Side-chain replacements in a minibinder against Zeta toxin

A phenylalanine on a strand of Clostridium Zeta toxin met an 80-residue minibinder in two ways at once: its backbone paired with a binder strand, while its ring lay against a binder phenylalanine.

Target sequence: MVARVGSWQDNNLQIKVGREAVKMINYYMKNDISFHQETTLAGKSIINNIKKAKEKGFFVVMNYIGLENSEIAKERVRFRVSKGGHGIPDEVIEKRYAESLLNLKDAINICDEVNIYDNTNEFIQLINIKNGTLIWRDKIMPEWAKTILK

Starting binder: MTFKEFIKKLPKSSGLNSIFFKKRLPSLFSSDNSTFENVKVTEDGSKGIVEKDGKKYEFLIERVFKSDDQIISPIPVKEL

Predicted complex (target, then binder):
């Protein structure tokens, strides 16, 4: 939904899109409809939504796609934004990168399954966790991913 | 090929995290993926079949490409 708006020059439009997403998620949870959400995993609302879904009996699977560092994240965001205009300050991207890793650690403890991937050079699955328990890990682990398993 | 090996070979993501909220899922998702074998993919690449304990299960292939922010609805693996 957000990606289809094209421009973020109207703050009222951004608020309306956000409210519509919340209404859709609440509708799906209320009606026991399976759904999928793409997210930066920054902020507190996503963790709260996962907890709420678990309380309602949903089976929650997270696929986390990590990058070696925030510099790569900035490059990836700039490419996406360049298609639709000037975008997000580097400091915001750095904050969101750090927040997503913290939220990932929280998500491991509440999701039924977490799959962790590296997309720095190749898209490679690194880790599978079920019910907070490590099930499988790749032999080759980048440093950012090692901190998740401590 | 096991299901775990198949998942490792999927194309690179577009960089967005995804979360699937699945209701009334079969026990398949509570099981270790390494125990599902004999992955077969349909010719159009949209679906696959995997086996465990003599039973067949359908799964949908979700893809996120680097140059394309596609939203691919989750469809749970179901017994055939």
């Amino acid at each position: 939904m957000v990606a289809r708006v094209g421009s973020w020059q109207d703050n009222n439009l951004q608020i309306k899109v956000g409210r519509e997403a919340v209404k859709m998620i609440n509708y799906y949870m209320k009606n026991d409809i399976s759904f999928h959400q793409e997210t930066t995993l920054a902020g507190k609302s996503i963790i709260n939504n996962i907890k709420k879904a678990k309380e309602k009996g949903f089976f929650v699977v997270m696929n986390y796609i990590g990058l070696e560092n925030s510099e790569i994240a900035k490059e990836r965001v700039r490419f996406r934004v360049s298609k639709g205009g000037h975008g997000i300050p580097d400091e915001v991207i750095e904050k969101r990168y750090a927040e997503s890793l913290l939220n990932l650690k929280d998500a491991i403890n509440i999701c039924d399954e977490v799959n962790i991937y590296d997309n720095t050079n190749e898209f490679i699955q690194l880790i599978n966790i079920k019910n907070g328990t490590l099930i499988w890990r790749d032999k080759i682990m980048p440093e950012w991913a090692k901190t998740i398993l401590k | 090929m096991t299901f775990k090996e198949f998942i490792k070979k999927l194309p690179k993501s577009s960089g967005l995290n995804s979360i699937f909220f699945k209701k009334r899922l079969p026990s398949l998702f509570s099981s270790d993926n390494s125990t599902f074998e004999n992955v077969k993919v349909t010719e159009d690449g949209s679906k696959g079949i995997v086996e465990k304990d003599g039973k067949k299960y359908e799964f949908l292939i979700e893809r996120v490409f680097k140059s394309d922010d596609q939203i691919i609805s989750p469809i749970p693996v179901k017994e055939l």

The structures and binding effects described here, however plausible, were computed and not measured.

At the start, binder residues 17 to 22 ran between two target strands, hydrogen bonding to Phe35, Gln37 and Thr39 on one side and Phe59, Val61 and Asn63 on the other. Each trial altered the best design so far, called the reference, and was compared with it.

Trial 1. The replacement V64T was predicted to be about equivalent to the reference. Binder Val64, on a strand, had no steady target contact, and threonine, in a shifted pose, only grazed target Asn63, Asn115 and Tyr117. Exchanging a methyl for a hydroxyl apparently offered little here, and valine stayed.

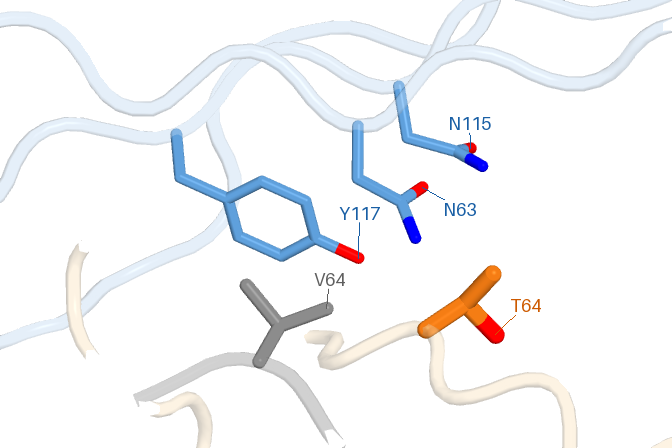
V64T near target Asn63, Asn115 and Tyr117, with the old binder laid onto the new pose, the old side chain gray, the new orange and the target residues blue. The close-ups each come from a single predicted structure, whose polar contacts are dashed; the description keeps to bonds found in a majority of the models.

Trial 2. What R24Y produced was weaker predicted binding. Binder Arg24 lay in a loop without a lasting target contact, yet the tyrosine variant could not be placed with confidence. The contacts did not explain the loss.

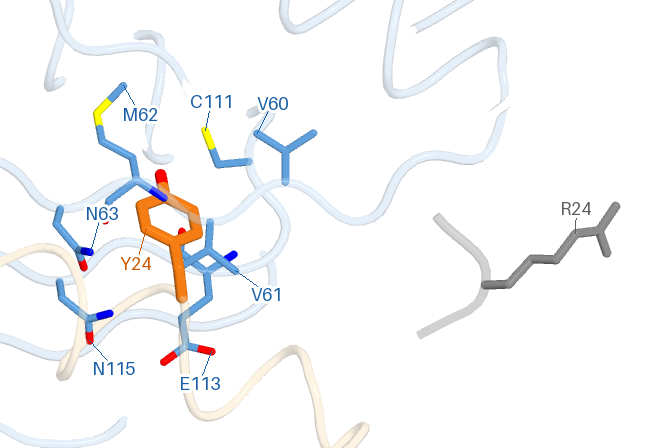
R24Y laid onto the earlier pose, with target Val60 to Asn63, Cys111, Glu113 and Asn115.

Trial 3. With G15V, R24Y and N33D together, modelled binding suffered. Of these binder loop residues, only Gly15 had reached the target, brushing Ile65 and Asn119, and the variant had no reliable pose. R24Y had already been unfavorable alone, so the other replacements could not be judged.

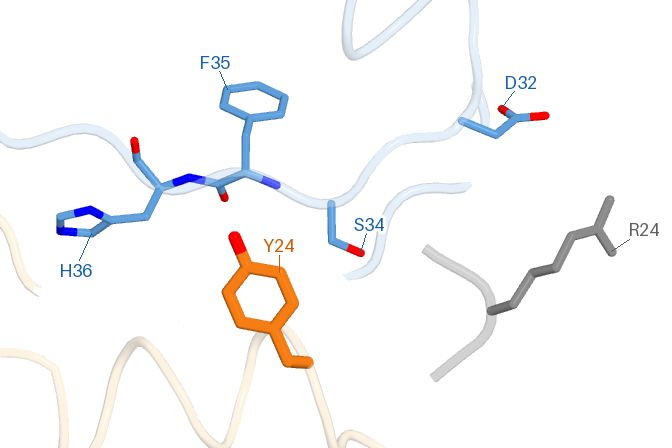
R24Y laid onto the earlier pose, with target Asp32, Ser34, Phe35 and His36.

Trial 4. In the model, I19V appeared to leave the binder no better or worse at binding. Ile19, on the paired binder strand, had rested against target Thr39, Ile46 and Met62. Valine kept the backbone bond to target Gln37 and touched Ile46, Ile50 and Met62. This largely hydrophobic pocket seemed to accept either branched side chain, and isoleucine was retained.

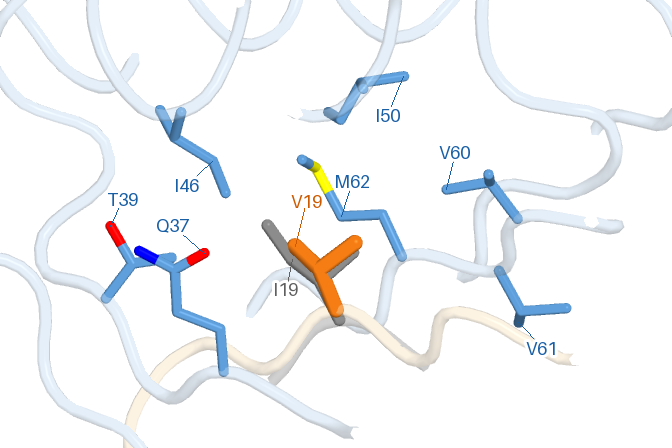
I19V among target Gln37, Thr39, Ile46, Ile50 and Met62.

Trial 5. Set against the reference, I19K was predicted to be worse. Whereas binder Ile19 had nestled against target Ile46 and Met62, the lysine variant gave no trustworthy pose. A likely reason was the cost of burying a charge among nonpolar side chains, a cost that valine had not incurred.

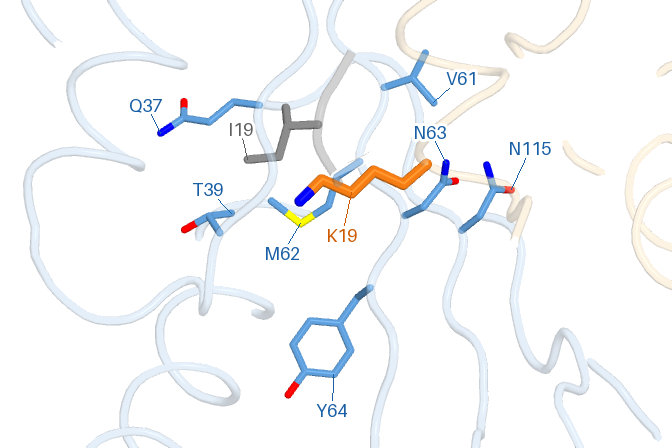
I19K laid onto the earlier pose, near target Gln37, Thr39 and Met62.

Trial 6. K66Q produced tighter predicted binding. Binder Lys66, on a strand, had no steady partner, and glutamine merely skimmed target Ala3. The pose shifted, however: binder Lys8 met target Phe123, and binder Leu16 settled against target Thr39 and Thr40, while binder Asn17 stopped packing against Thr39. The benefit was therefore probably indirect. This design became the reference.

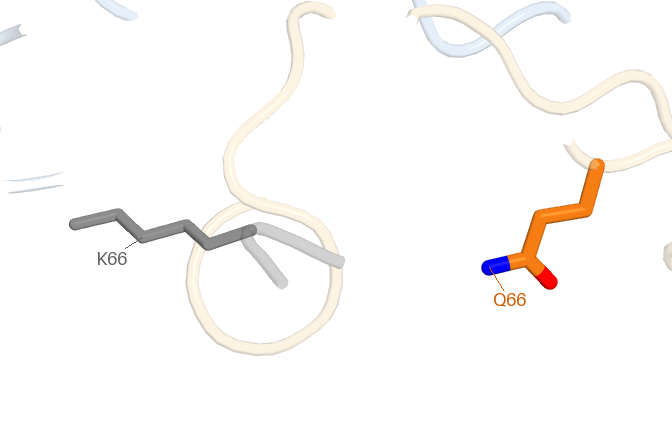
K66Q with the old binder laid onto the new pose and no target residue near enough to draw.

Trial 7. With S18L, computed binding suffered greatly. Binder Ser18, on the paired strand, had touched and hydrogen bonded to target His36 while its backbone paired with target Asn63. The leucine variant could not be positioned reliably. Leucine lacks a hydroxyl and is much bulkier, so it may have both removed a bond and crowded the strands.

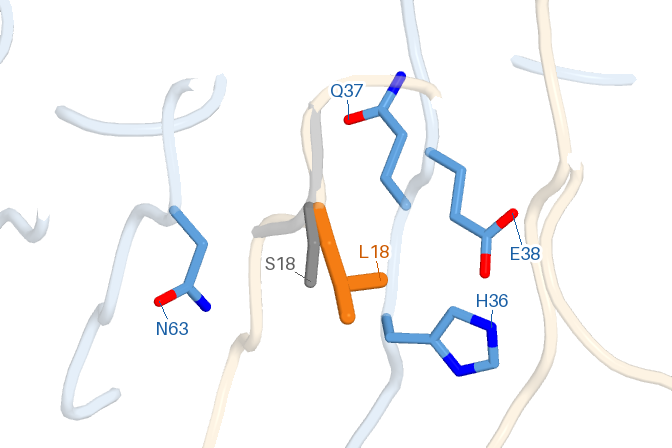
S18L beside target His36, Gln37, Glu38 and Asn63.

Trial 8. In the model, I7E, N17Q and I75L appeared to leave the binder far worse at binding, with no dependable pose. Ile7, on the binder helix, had lain against target Asn63 and Tyr117. Binder Asn17 had hydrogen bonded to the backbone of target Thr39, Thr40 and Ile65, and binder Ile75, on another strand, had covered target Ser34 to His36. A new charge, an overlong amide or altered branching could each have been responsible.

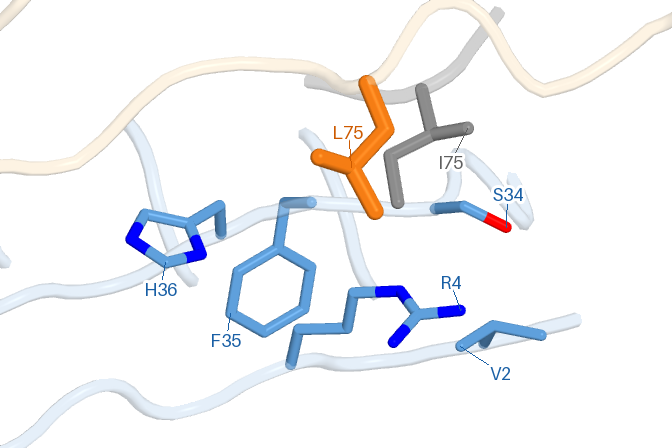
I75L with target Val2, Arg4, Ser34, Phe35 and His36.

Trial 9. Compared with the reference, the combination of K22L, S34P and V64T was predicted to be far better. Binder Leu22, like the lysine before it, paired with and leaned on target Phe59, a ring suited to nonpolar neighbors. Binder position 34 made no steady contact before or after, although proline may have stiffened its loop. Binder Val64 had grazed several target residues, including Met24 and Tyr28, whereas Thr64 sat against Met24. Binder Ile61 and Ile72 also gained contact with target His36 and Met24, respectively, while binder Ser18 ceased packing against His36. No single replacement could be credited, and all three were carried forward.

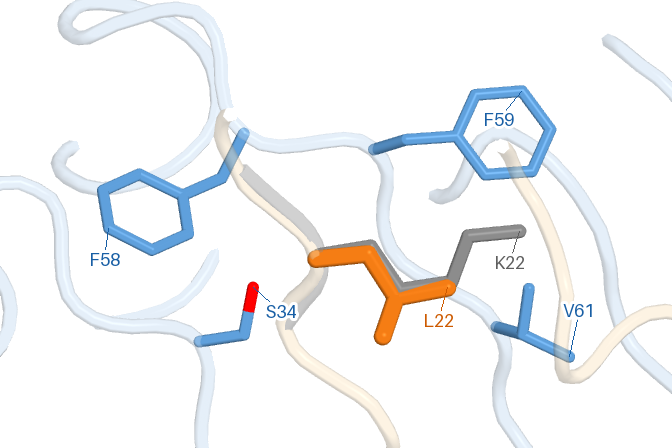
K22L beside target Ser34, Phe58, Phe59 and Val61.

Trial 10. What F3W produced was much weaker predicted binding. Phe3, on the binder helix, had rested on target Asn63, but tryptophan found no stable contact. Despite some new packing elsewhere, binder Ile61 and Thr64 lost their contacts with target His36 and Met24, and the salt bridge from binder Asp68 to target Arg96 disappeared. The larger ring presumably did not fit and disturbed the wider interface.

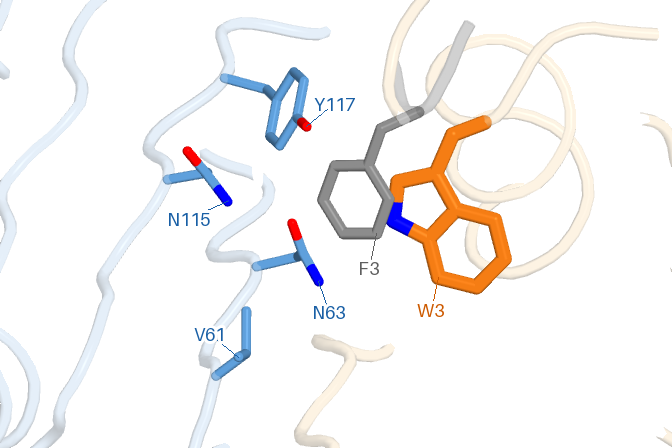
F3W near target Val61, Asn63, Asn115 and Tyr117.

Trial 11. With P76I, modelled binding improved. Neither residue made steady contact with the target, but binder Thr64 gained a hydrogen bond to target Tyr28, while binder Phe21 lost contact with target Phe58. Proline fits poorly in most strands, so isoleucine may have steadied the one carrying binder Ile75. The replacement was kept.

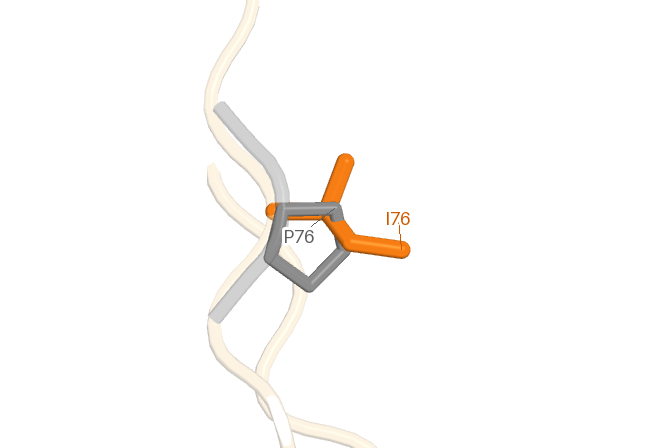
P76I, with no target residue close enough to be shown.

Trial 12. In the model, S13Q, I19T and P26W appeared to leave the binder much poorer at binding. Binder Ser13 had grazed target Arg80, binder Ile19 had occupied the hydrophobic pocket, and Pro26, in a binder loop, had lain against target Phe59. None of the new residues held a contact, and the binder helix lost packing at Phe3 and Lys4. A hydroxyl in the pocket and a bulky ring in the loop were both plausible causes.

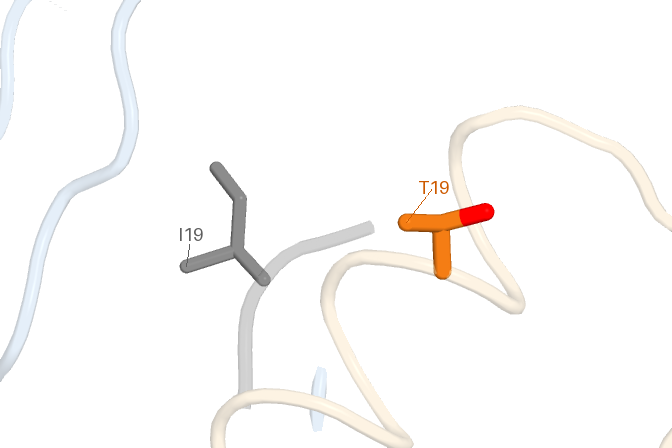
I19T with the old binder laid onto the new pose and no target residue within drawing range.

Trial 13. Relative to the reference, P26I was predicted to be far worse. Binder Pro26 had touched the ring of target Phe59, and without it no convincing pose emerged. Proline both restrains a loop and stacks well against aromatic rings, so hydrophobicity alone was probably no substitute.

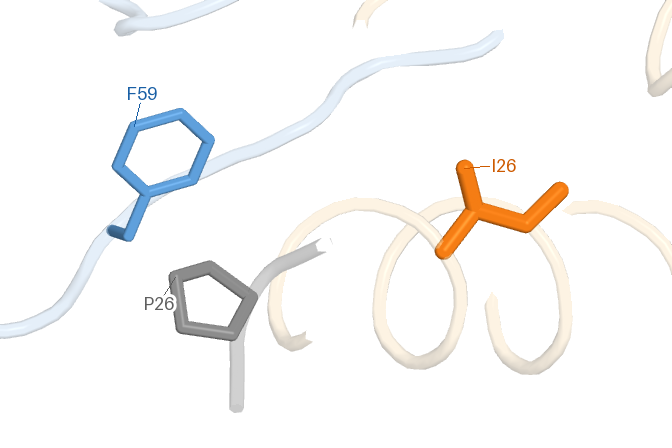
P26I laid onto the earlier pose beside target Phe59.

Trial 14. L22R, Q66M and D69N together produced essentially unaltered predicted binding. Binder Arg22 preserved the backbone bond to target Phe59 and packed against it, position 66 stayed out of contact, and Asn69, in a binder loop, kept the backbone bond to target Thr40. Binder Arg24 gained a salt bridge to target Asp32, while binder Phe3, Pro26 and Thr64 lost some packing. Backbone pairing can survive a change of side chain, which may explain the tolerance. The reference stood.

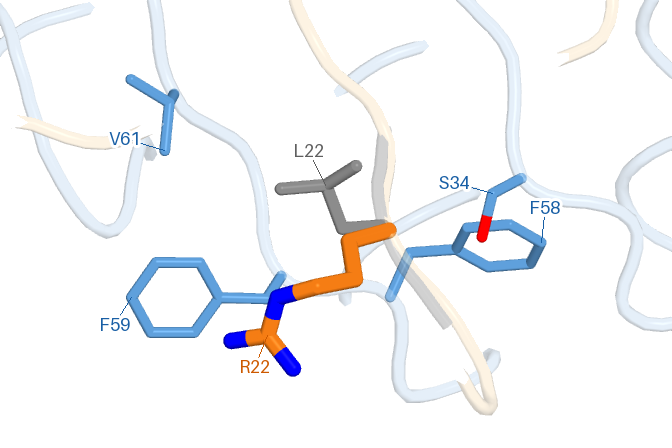
L22R beside target Ser34, Phe58, Phe59 and Val61.

Trial 15. With F65Y, computed binding was practically unaffected. Phe65, on a binder strand, had lain across Val17, Glu20, Ala21 and Met24 of a target helix. Tyrosine kept all but Val17, and binder Lys4 lost contact with target Phe123. Either ring seemed to suit this surface, and phenylalanine remained.

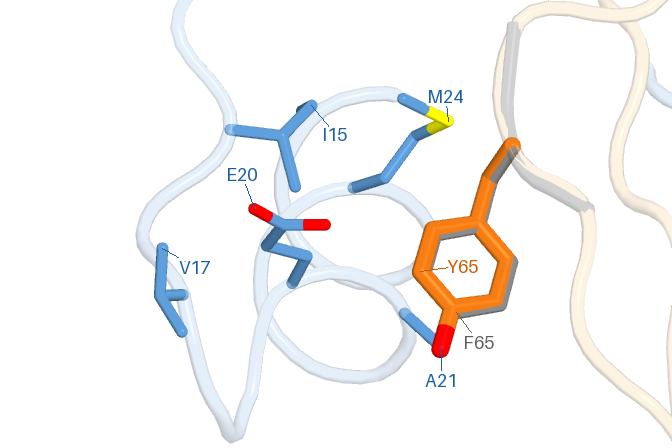
F65Y with target Ile15, Val17, Glu20, Ala21 and Met24.

Trial 16. In the model, P26F appeared to leave the binder far worse at binding. In place of the contact between binder Pro26 and target Phe59, there was no confidently placed complex. An aromatic side chain had now fared as poorly as an aliphatic one, suggesting a need for proline's compact shape or backbone restraint.

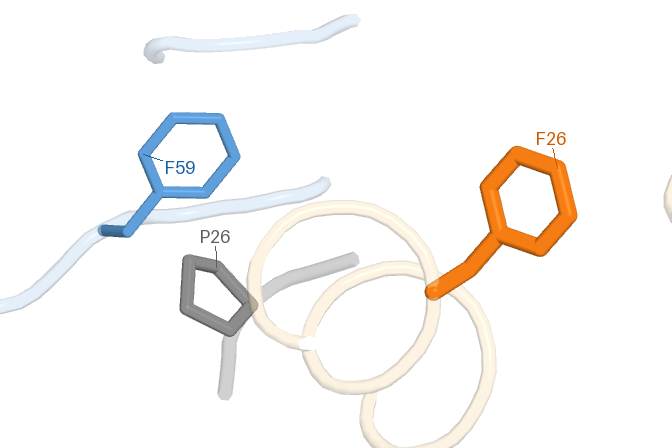
P26F laid onto the earlier pose beside target Phe59.

The best design was that of trial 11, which carried K22L, S34P, V64T, K66Q and P76I and was predicted to bind far better than the start.

Final binder: MTFKEFIKKLPKSSGLNSIFFLKRLPSLFSSDNPTFENVKVTEDGSKGIVEKDGKKYEFLIERTFQSDDQIISPIIVKEL

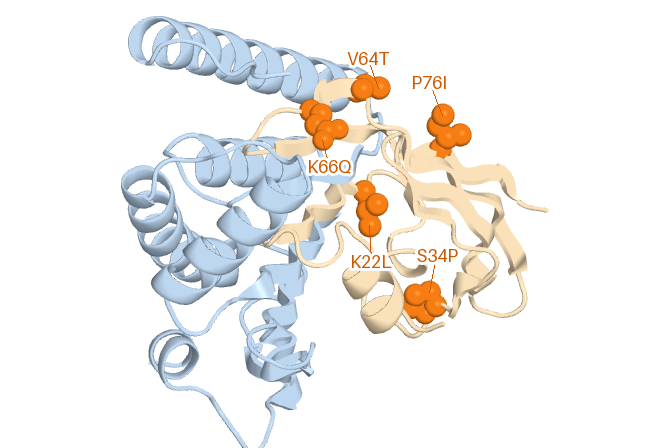
The final complex, with the target pale blue, the binder pale orange and side chains differing from the start as orange spheres.

For this target, the predictions favored backbone pairing through binder residues 17 to 22 and 69 to 75. The first stretch was best served by a small polar serine at 18, isoleucine or valine at 19, and the retained Asn17 and Phe21, the latter untested but nestled against target Phe35, Ile50, Ala53 and Val60. Around this core, the favored binder had Phe3 and Ile7 on its helix, proline at 26 against target Phe59, either phenylalanine or tyrosine at 65 against the target helix, and Ile75 beside target Phe35. Gln66 and Ile76 seemed to help the binder indirectly.

The predictions argued against a charge at binder position 19, added bulk at 3 or 18, tyrosine at 24, and giving up the proline at 26.